# Editing a nanobody against ribonuclease P protein

The target was the ribonuclease P protein component from a Hydrogenedentes bacterium.

Target sequence: MPGPQAFPRHERLTRKRDFETAFKSGRRSVGSAFICYVARRESQGRKFGFAVSRKVGTAVIRNRVKRYLREFFRTHRAQIDDDTHIVVVARPAAANAGYDQCVREMRRLLGEVEVMHG

Starting nanobody, numbered sequentially along the chain: DVQLVESGGGLVQPGGSLRLSCAYSGSISSNPAMDWYRQAPGKERELVAGIQSRDSRYADSTNYADSVKGRFTISRDSAKNTVYLQMNSLKPEDTAVYYCNAQSYTYDDHYEYWGQGTQVTVSS

Backbone model:
């Protein structure tokens, strides 16, 4: 049943300061393709941001990686704690990751920092 | 330019200990996130331990692979720009080239740097 769990705009982390807060004070989990930084933000809602630099690859590759991450969060958002900011940094190895690999690693990384349940 | 130099590897018997060092220099933040990886022959490189410097209001955060928890300890001496991996109760399975990894991050960019590696061999 695809489609009804769109990735809403209010759950996108867009402000530079919020990214920097996650990097400076968030809990970090490290995978081969991604690194997650997670900050608890009381009363600020669940928000998700991506850092996919040019070092990951071409624009086509970077857009594919972002699409995989958006799809992951769209389909798993109900399992992720509220009032949590999650920043996902893509590593160069993300360029070669398929969607199923992305899902497995993201579930592990968010589990390691105890913000994903179910 | 960022340079990472690992040292402290060697040959050790099972049950022994080694302490690896990673000195860092160059255009990197004074308190980068630092990780130790290892790669055994014929295997993929895997994360062993990581240490993250946080805002001065918080202690450094550490993480470990399940296979080394309770045996390995990562630590940092910021005054010497050095990160350590204390490896106790070594097993033949710990035999690998150990690599230091550093990450520098901002909103706009995320840079990653690797050392050249130091060999650890656990053999009777």
């Amino acid at each position: 049943m695809p489609g009804p769990q769109a990735f809403p705009r209010h759950e996108r982390l867009t402000r530079k300061r919020d990214f920097e807060t996650a990097f400076k004070s968030g809990r970090r989990s490290v995978g081969s393709a991604f690194i997650c930084y997670v900050a608890r933000r009381e009363s600020q809602g669940r928000k998700f941001g991506f850092a996919v630099s040019r070092k990951v690859g071409t624009a086509v590759i970077r857009n594919r990686v972002k699409r995989y991450l958006r799809e992951f969060f769209r389909t798993h958002r109900a399992q992720i704690d509220d009032d949590t900011h999650i920043v996902v940094v893509a590593r160069p190895a993300a360029a070669n990751a398929g969607y199923d690999q992305c899902v497995r690693e993201m579930r592990r990384l968010l589990g390691e920092v105890e913000v994903m349940h179910g | 330019d960022v340079q990472l130099v690992e040292s402290g590897g060697g040959l050790v018997q099972p049950g022994g200990s080694l302490r690896l060092s990673c000195a860092y220099s160059g255009s990197i933040s004074s308190n980068p996130a630092m990780d130790w990886y290892r790669q055994a022959p014929g295997k993929e490189r895997e994360l062993v331990a990581g240490i993250q410097s946080r805002d001065s209001r918080y202690a450094d955060s550490t993480n470990y692979a399940d296979s080394v928890k309770g045996r390995f300890t990562i630590s940092r001496d910021s005054a010497k720009n050095t990160v350590y991996l204390q490896m106790n109760s070594l097993k033949p399975e710990d035999t690998a080239v150990y690599y230091c990894n550093a990450q520098s991050y901002t909103y706009d960019d995320h840079y990653e740097y690797w050392g050249q590696g130091t060999q650890v061999t656990v053999s009777s």

All structures and binding effects here are computed estimates that would take experiments to confirm.

1. By the model's reckoning, the nanobody carrying Asp55Glu, Tyr107Trp and Tyr111Glu bound about as well as the starting design, which remained the current lead. In CDR2, Glu55 kept the backbone hydrogen bond to target Lys24, packed against that residue and added a hydrogen bond to target Ser25. In CDR3, Trp107 still covered target Lys16 and Phe19 but lost a backbone hydrogen bond to target Glu20. Gains and losses may have cancelled.

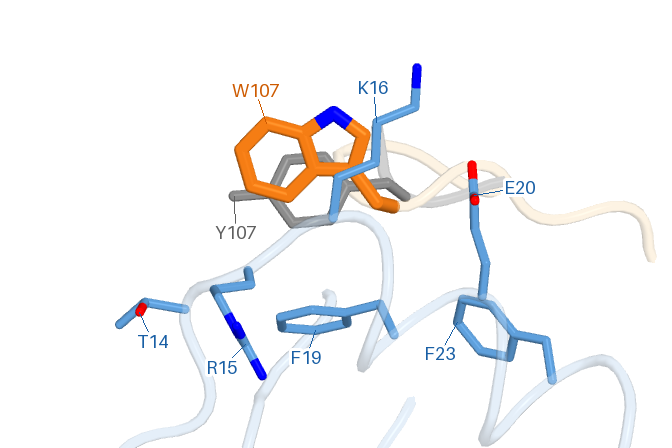
Tyr107Trp near target Lys16, Phe19 and Glu20, with the old side chain gray, the new one orange and target residues blue. Throughout, dashed lines are the polar contacts of just the one model drawn; the discussion ignores those that don't recur across predictions.

2. Tyr107Trp, Tyr111Phe and Glu112Tyr — predicted call: far worse. The mutant could not be placed reliably on the target, so its contacts were unknown. Binder Glu112 had formed a salt bridge with target Arg91, which a neutral tyrosine cannot do. That was a plausible cause, though the edit was not tested alone.

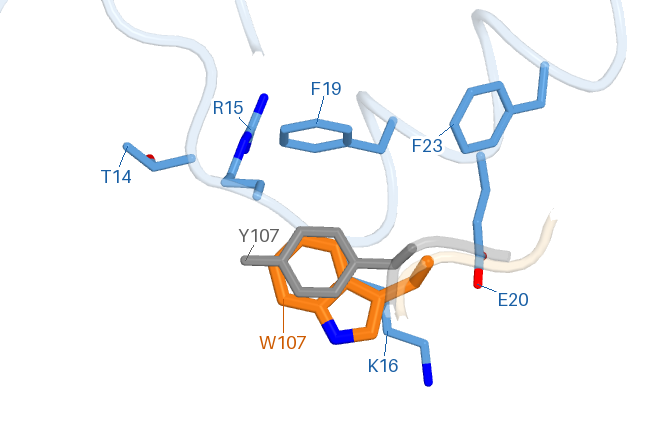
Tyr107Trp with target Lys16, Phe19, Glu20 and Phe23.

3. From what the model said, Asp55Tyr with Asp108Arg likely enhanced binding, and this mutant became the current lead. Tyr55 kept the backbone hydrogen bond to target Lys24 and also rested against it. Asp108 had only grazed target Lys16, whereas Arg108 lay against target Phe19. The larger side chains may have covered this helix better, or shedding the aspartates may itself have helped.

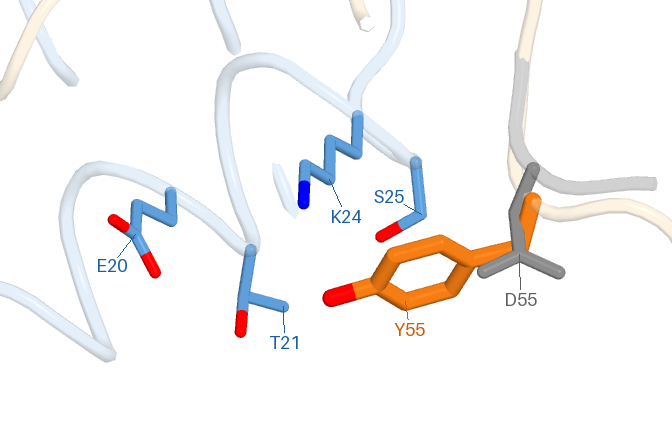
Asp55Tyr beside target Glu20, Lys24 and Ser25.

4. The Ser53Pro, Tyr58Phe and Glu112Leu mutant was predicted to be a far weaker binder than the current lead. No trustworthy complex emerged. Leucine could not maintain the salt bridge to target Arg91, and proline may have distorted CDR2, where Tyr58 had leaned on target Ser25.

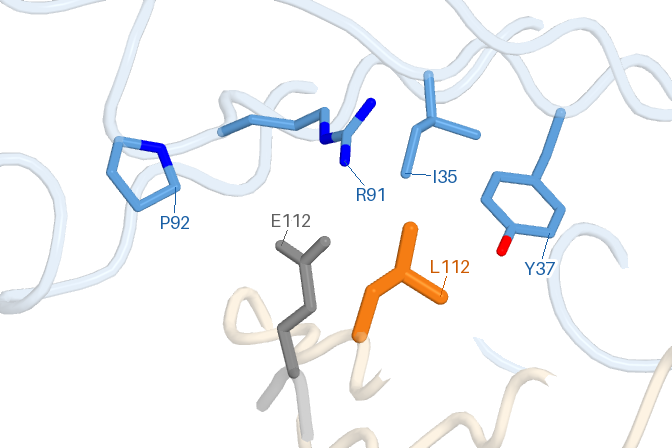
Glu112Leu with target Ile35, Tyr37 and Arg91.

5. Ile51Ser and Arg54His — computed call: worse. Arg54 had hydrogen-bonded to the backbone of target Ser25, while the shorter histidine merely sat against that residue. Binder position 51 hardly reached target Arg28 either way, so any cost there may have come from poorer packing within the nanobody.

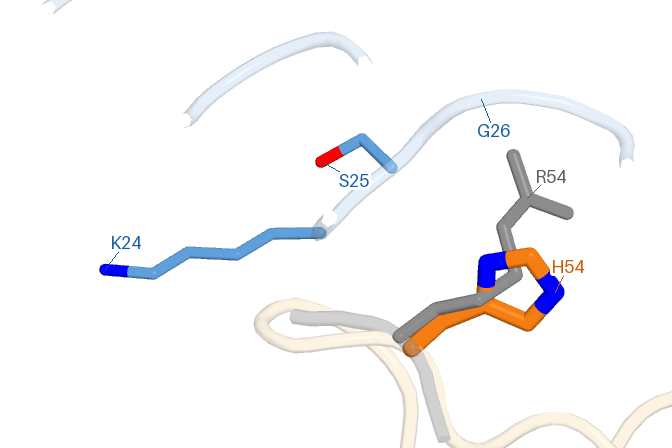
Arg54His next to target Lys24, Ser25 and Gly26.

6. Going by the model, Ala33Tyr, Asp109Leu and Glu112Arg likely diminished binding sharply. The mutant had no dependable bound arrangement. Arg112 put a positive charge where glutamate had paired with target Arg91, and tyrosine may have been too bulky where Ala33, in CDR1, had fitted against target Arg28. Binder Asp109 had made only marginal contact.

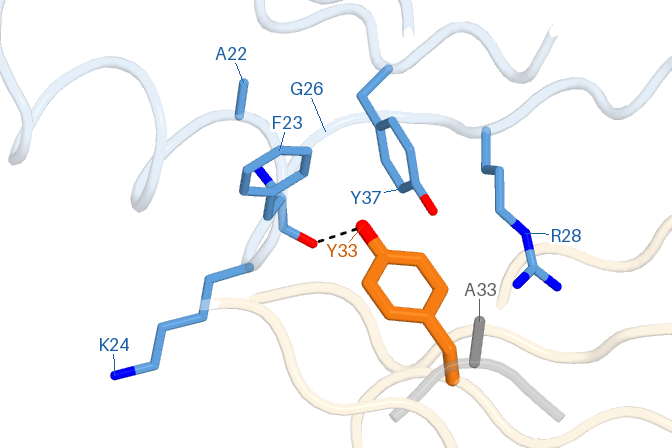
Ala33Tyr among target Phe23, Arg28 and Tyr37.

7. As modelled, the Tyr55Ser and Arg108Ser mutant was about as good a binder as the current lead, which stayed in place. Ser55 lost the backbone hydrogen bond and packing with target Lys24, while Ser108 still met target Phe19. Since serines sufficed, the earlier gain at these positions may have owed more to removing aspartate than to adding bulk.

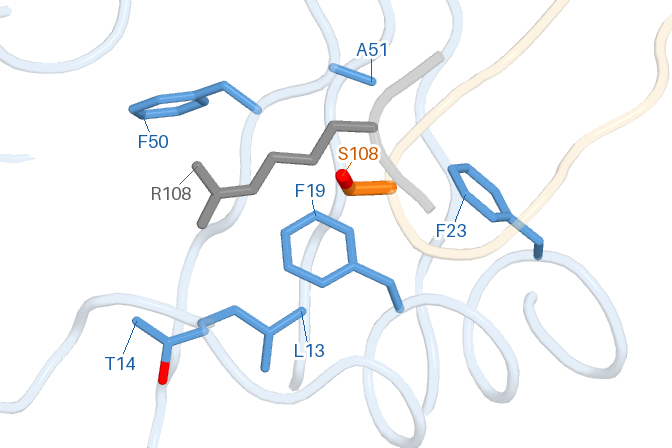
Arg108Ser near target Thr14, Phe19 and Phe23.

8. Gln103Ser, Arg108Ile and Tyr111Leu — predicted call: little difference, so none was kept. Ile108 let go of target Phe19, Leu111 only brushed target Lys55 where tyrosine had packed, and position 103 remained peripheral. Elsewhere, binder Gln52 switched its hydrogen bond from target Gly26 to target Tyr37, and binder Ser61 gained one to the backbone of target Arg28. This rearrangement may have offset the losses.

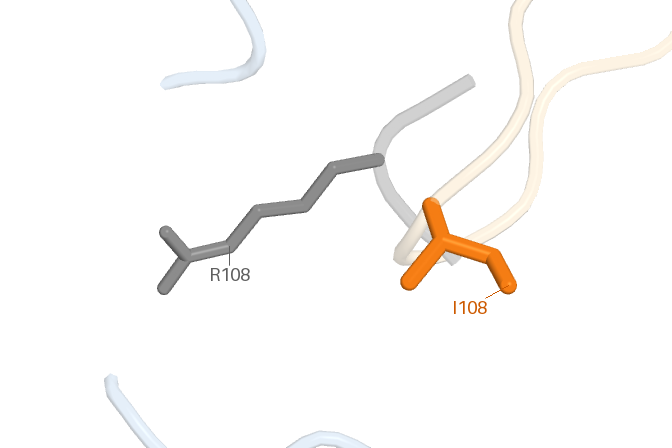
Arg108Ile with the old binder laid onto the new pose and no target residue close enough to draw.

9. The model suggested that Tyr55Gly with Tyr107Phe likely had little effect on binding, and the current lead stood. Gly55 gave up its hold on target Lys24. Phe107 stayed against target Lys16 and Phe19 but, lacking a hydroxyl, lost the current lead's hydrogen bond to the backbone of target Thr14. Binder Tyr105 also lost contact with target Tyr37 and Val89. None of the lost interactions seemed essential.

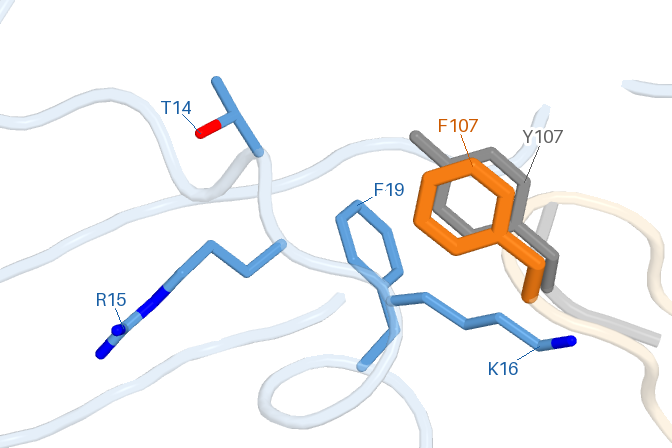
Tyr107Phe beside target Thr14, Lys16 and Phe19.

10. By the model's estimate, the Asn101Tyr, Arg108Val and Tyr111Val mutant was a much weaker binder than the current lead. Tyr101 gained a hydrogen bond to target Arg91, but the valines lost the packing against target Phe19 and Lys55. Hydrogen bonds to target Thr14, Lys24 and Tyr37 also broke, though binder Gln103 formed a new one to the last. Mutant 8 had tolerated similar losses at 108 and 111, so those alone did not explain the drop.

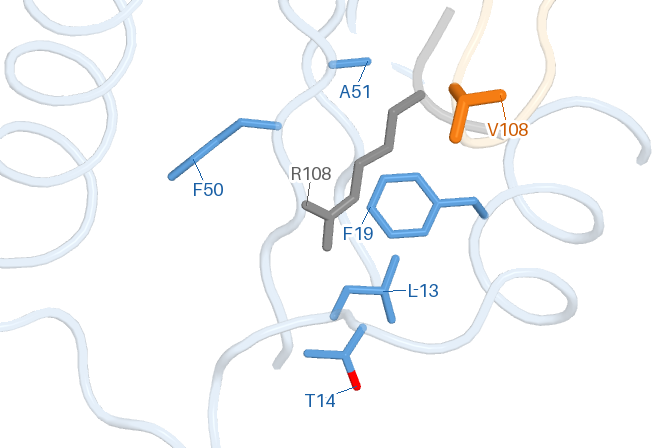
Arg108Val with target Thr14, Phe19 and Ala51.

11. Asn31Ile and Ala33Gln — modelled call: worse. Gln33 retained alanine's packing against target Arg28, added a hydrogen bond to it and reached target Tyr37. Binder position 31 had no lasting contact before or after. The contacts did not account for the decline, since the interface looked richer.

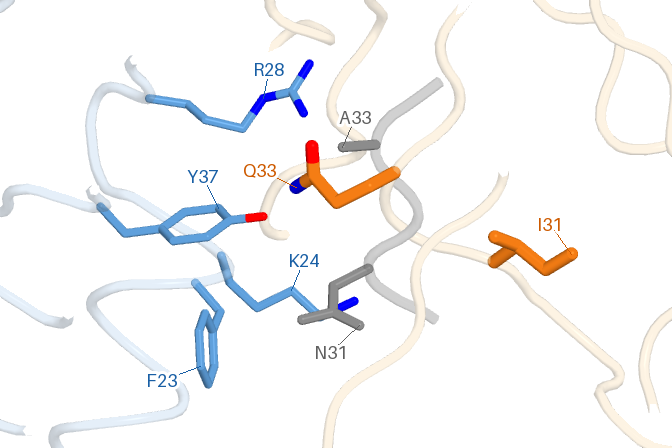
Ala33Gln and Asn31Ile near target Phe23, Lys24, Arg28 and Tyr37.

12. According to the model, Ser53Ile, Tyr105Ala and Tyr107Gly likely strengthened binding, and all were carried forward. Ala105 kept contact with target Phe23 but released target Tyr37 and Val89. Gly107 traded contacts with target Thr14, Lys16 and Phe19 for a backbone hydrogen bond to target Glu20, while position 53 stayed marginal. Binder His110 now packed against target Phe23 and, like binder Gln103, hydrogen-bonded to target Tyr37. Removing the rings may have let CDR3 settle more comfortably.

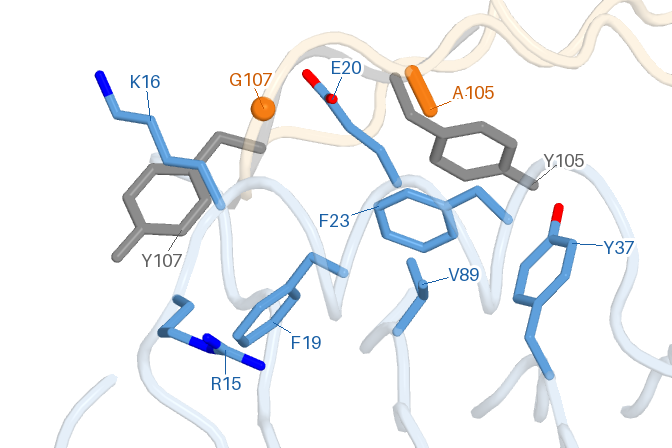
Tyr107Gly and Tyr105Ala with target Phe19, Glu20, Phe23 and Tyr37.

13. The Ser30Phe, Arg54Gly and Arg108Asn mutant was computed to be a far weaker binder than the current lead. Its placement was too uncertain to read contacts from. Previously, Ser30 had skimmed target Lys24, Arg54 had hydrogen-bonded to the backbone of target Ser25, and Arg108 had spanned target Lys16 and Phe19. Added bulk at 30 or the loss of the arginines' reach could have contributed.

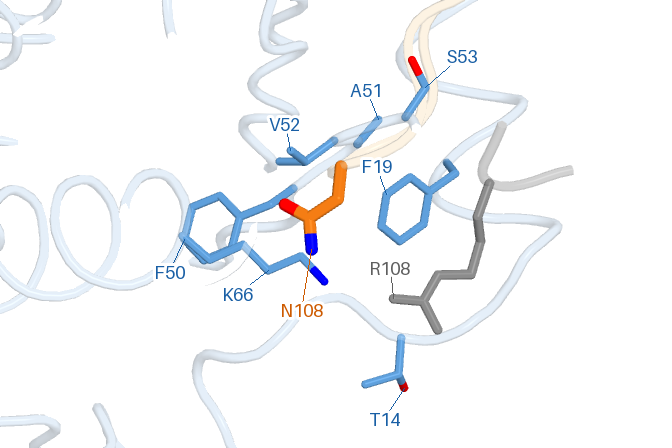
Arg108Asn, with the mutant laid onto the earlier design's pose, near target Thr14, Phe19 and Ala51.

14. Asn31Ile, Pro32Val and Arg54Gly — predicted call: better, making this the current lead. Asn31 had by now engaged target Phe23 and Lys24. Ile31 lost those contacts, but Val32 nestled against both and against target Tyr37, where proline had made no stable contact. Binder Ser29 gained a backbone hydrogen bond to target Lys24. A reshaped CDR1, with valine covering aromatic surface, may have outweighed the hydrogen bond to target Ser25 that Gly54 gave up.

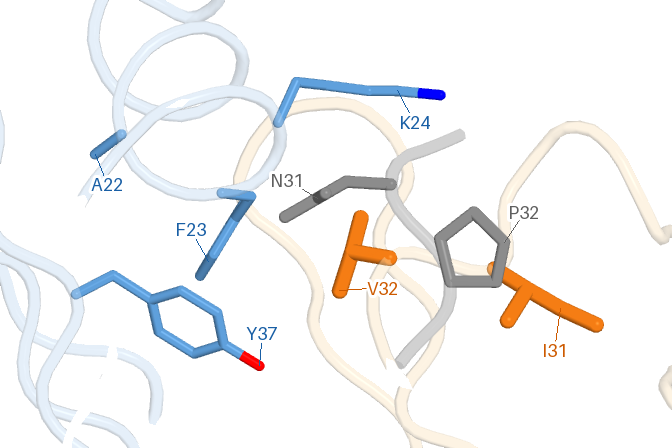
Pro32Val and Asn31Ile beside target Phe23, Lys24 and Tyr37.

15. From what the model said, Val32Asp, Asp35Ser and Tyr55Phe likely weakened binding greatly. Asp32 formed a salt bridge with target Lys24 but abandoned valine's hydrophobic packing, and binder Ser29 lost its hydrogen bond. Ser35 reduced the salt bridge with target Arg28 to a hydrogen bond. Phe55 lay against target Lys24 as tyrosine had, leaving positions 32 and 35 the likelier causes.

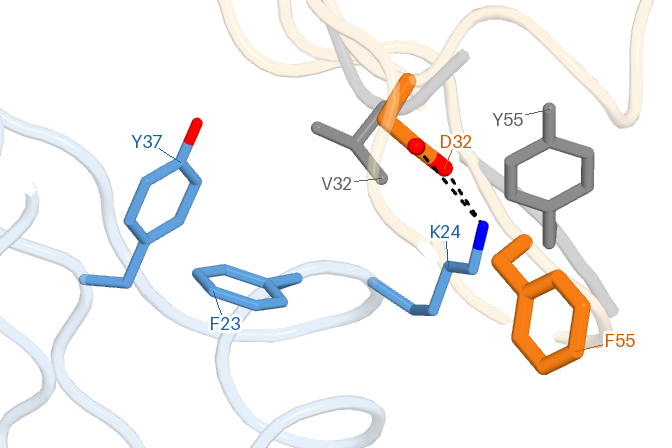
Val32Asp and Tyr55Phe with target Phe23, Lys24 and Tyr37.

The best design overall was mutant 14, predicted to bind far better than the start and with a confidently modelled interface. It carried Asn31Ile, Pro32Val, Ser53Ile, Arg54Gly, Asp55Tyr, Tyr105Ala, Tyr107Gly and Asp108Arg.

Final sequence: DVQLVESGGGLVQPGGSLRLSCAYSGSISSIVAMDWYRQAPGKERELVAGIQIGYSRYADSTNYADSVKGRFTISRDSAKNTVYLQMNSLKPEDTAVYYCNAQSATGRDHYEYWGQGTQVTVSS

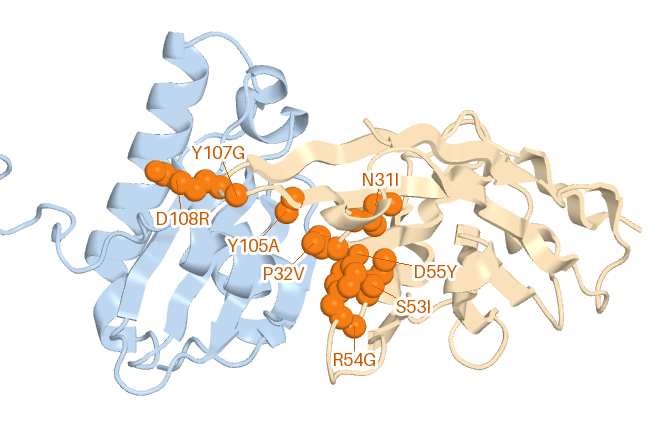
The whole final complex, with the target pale blue, the binder pale orange and side chains that differ from the start as orange spheres.

So what did this target want? The predictions favored acidic partners for its arginines, with binder Asp35 on target Arg28 and binder Glu112 on target Arg91. They also favored covering target Phe23 and Tyr37 with a compact hydrophobic side chain at binder position 32 and a ring able to hydrogen-bond, His110. Small residues at 105 and 107 suited that arrangement. The nanobody's framework took part too, with its own Tyr37 hydrogen-bonding to target Arg91 and its Leu47 resting on target Val30.

Along the target helix, binder Tyr55 met Lys24 and binder Arg108 met Lys16 and Phe19, though both positions accepted serine in an earlier design. The predictions argued against replacing Glu112, enlarging Ala33, or combining a charge at 32 with the loss of Asp35. Every edit came in a group, so these preferences remain inferences from how the combinations fared.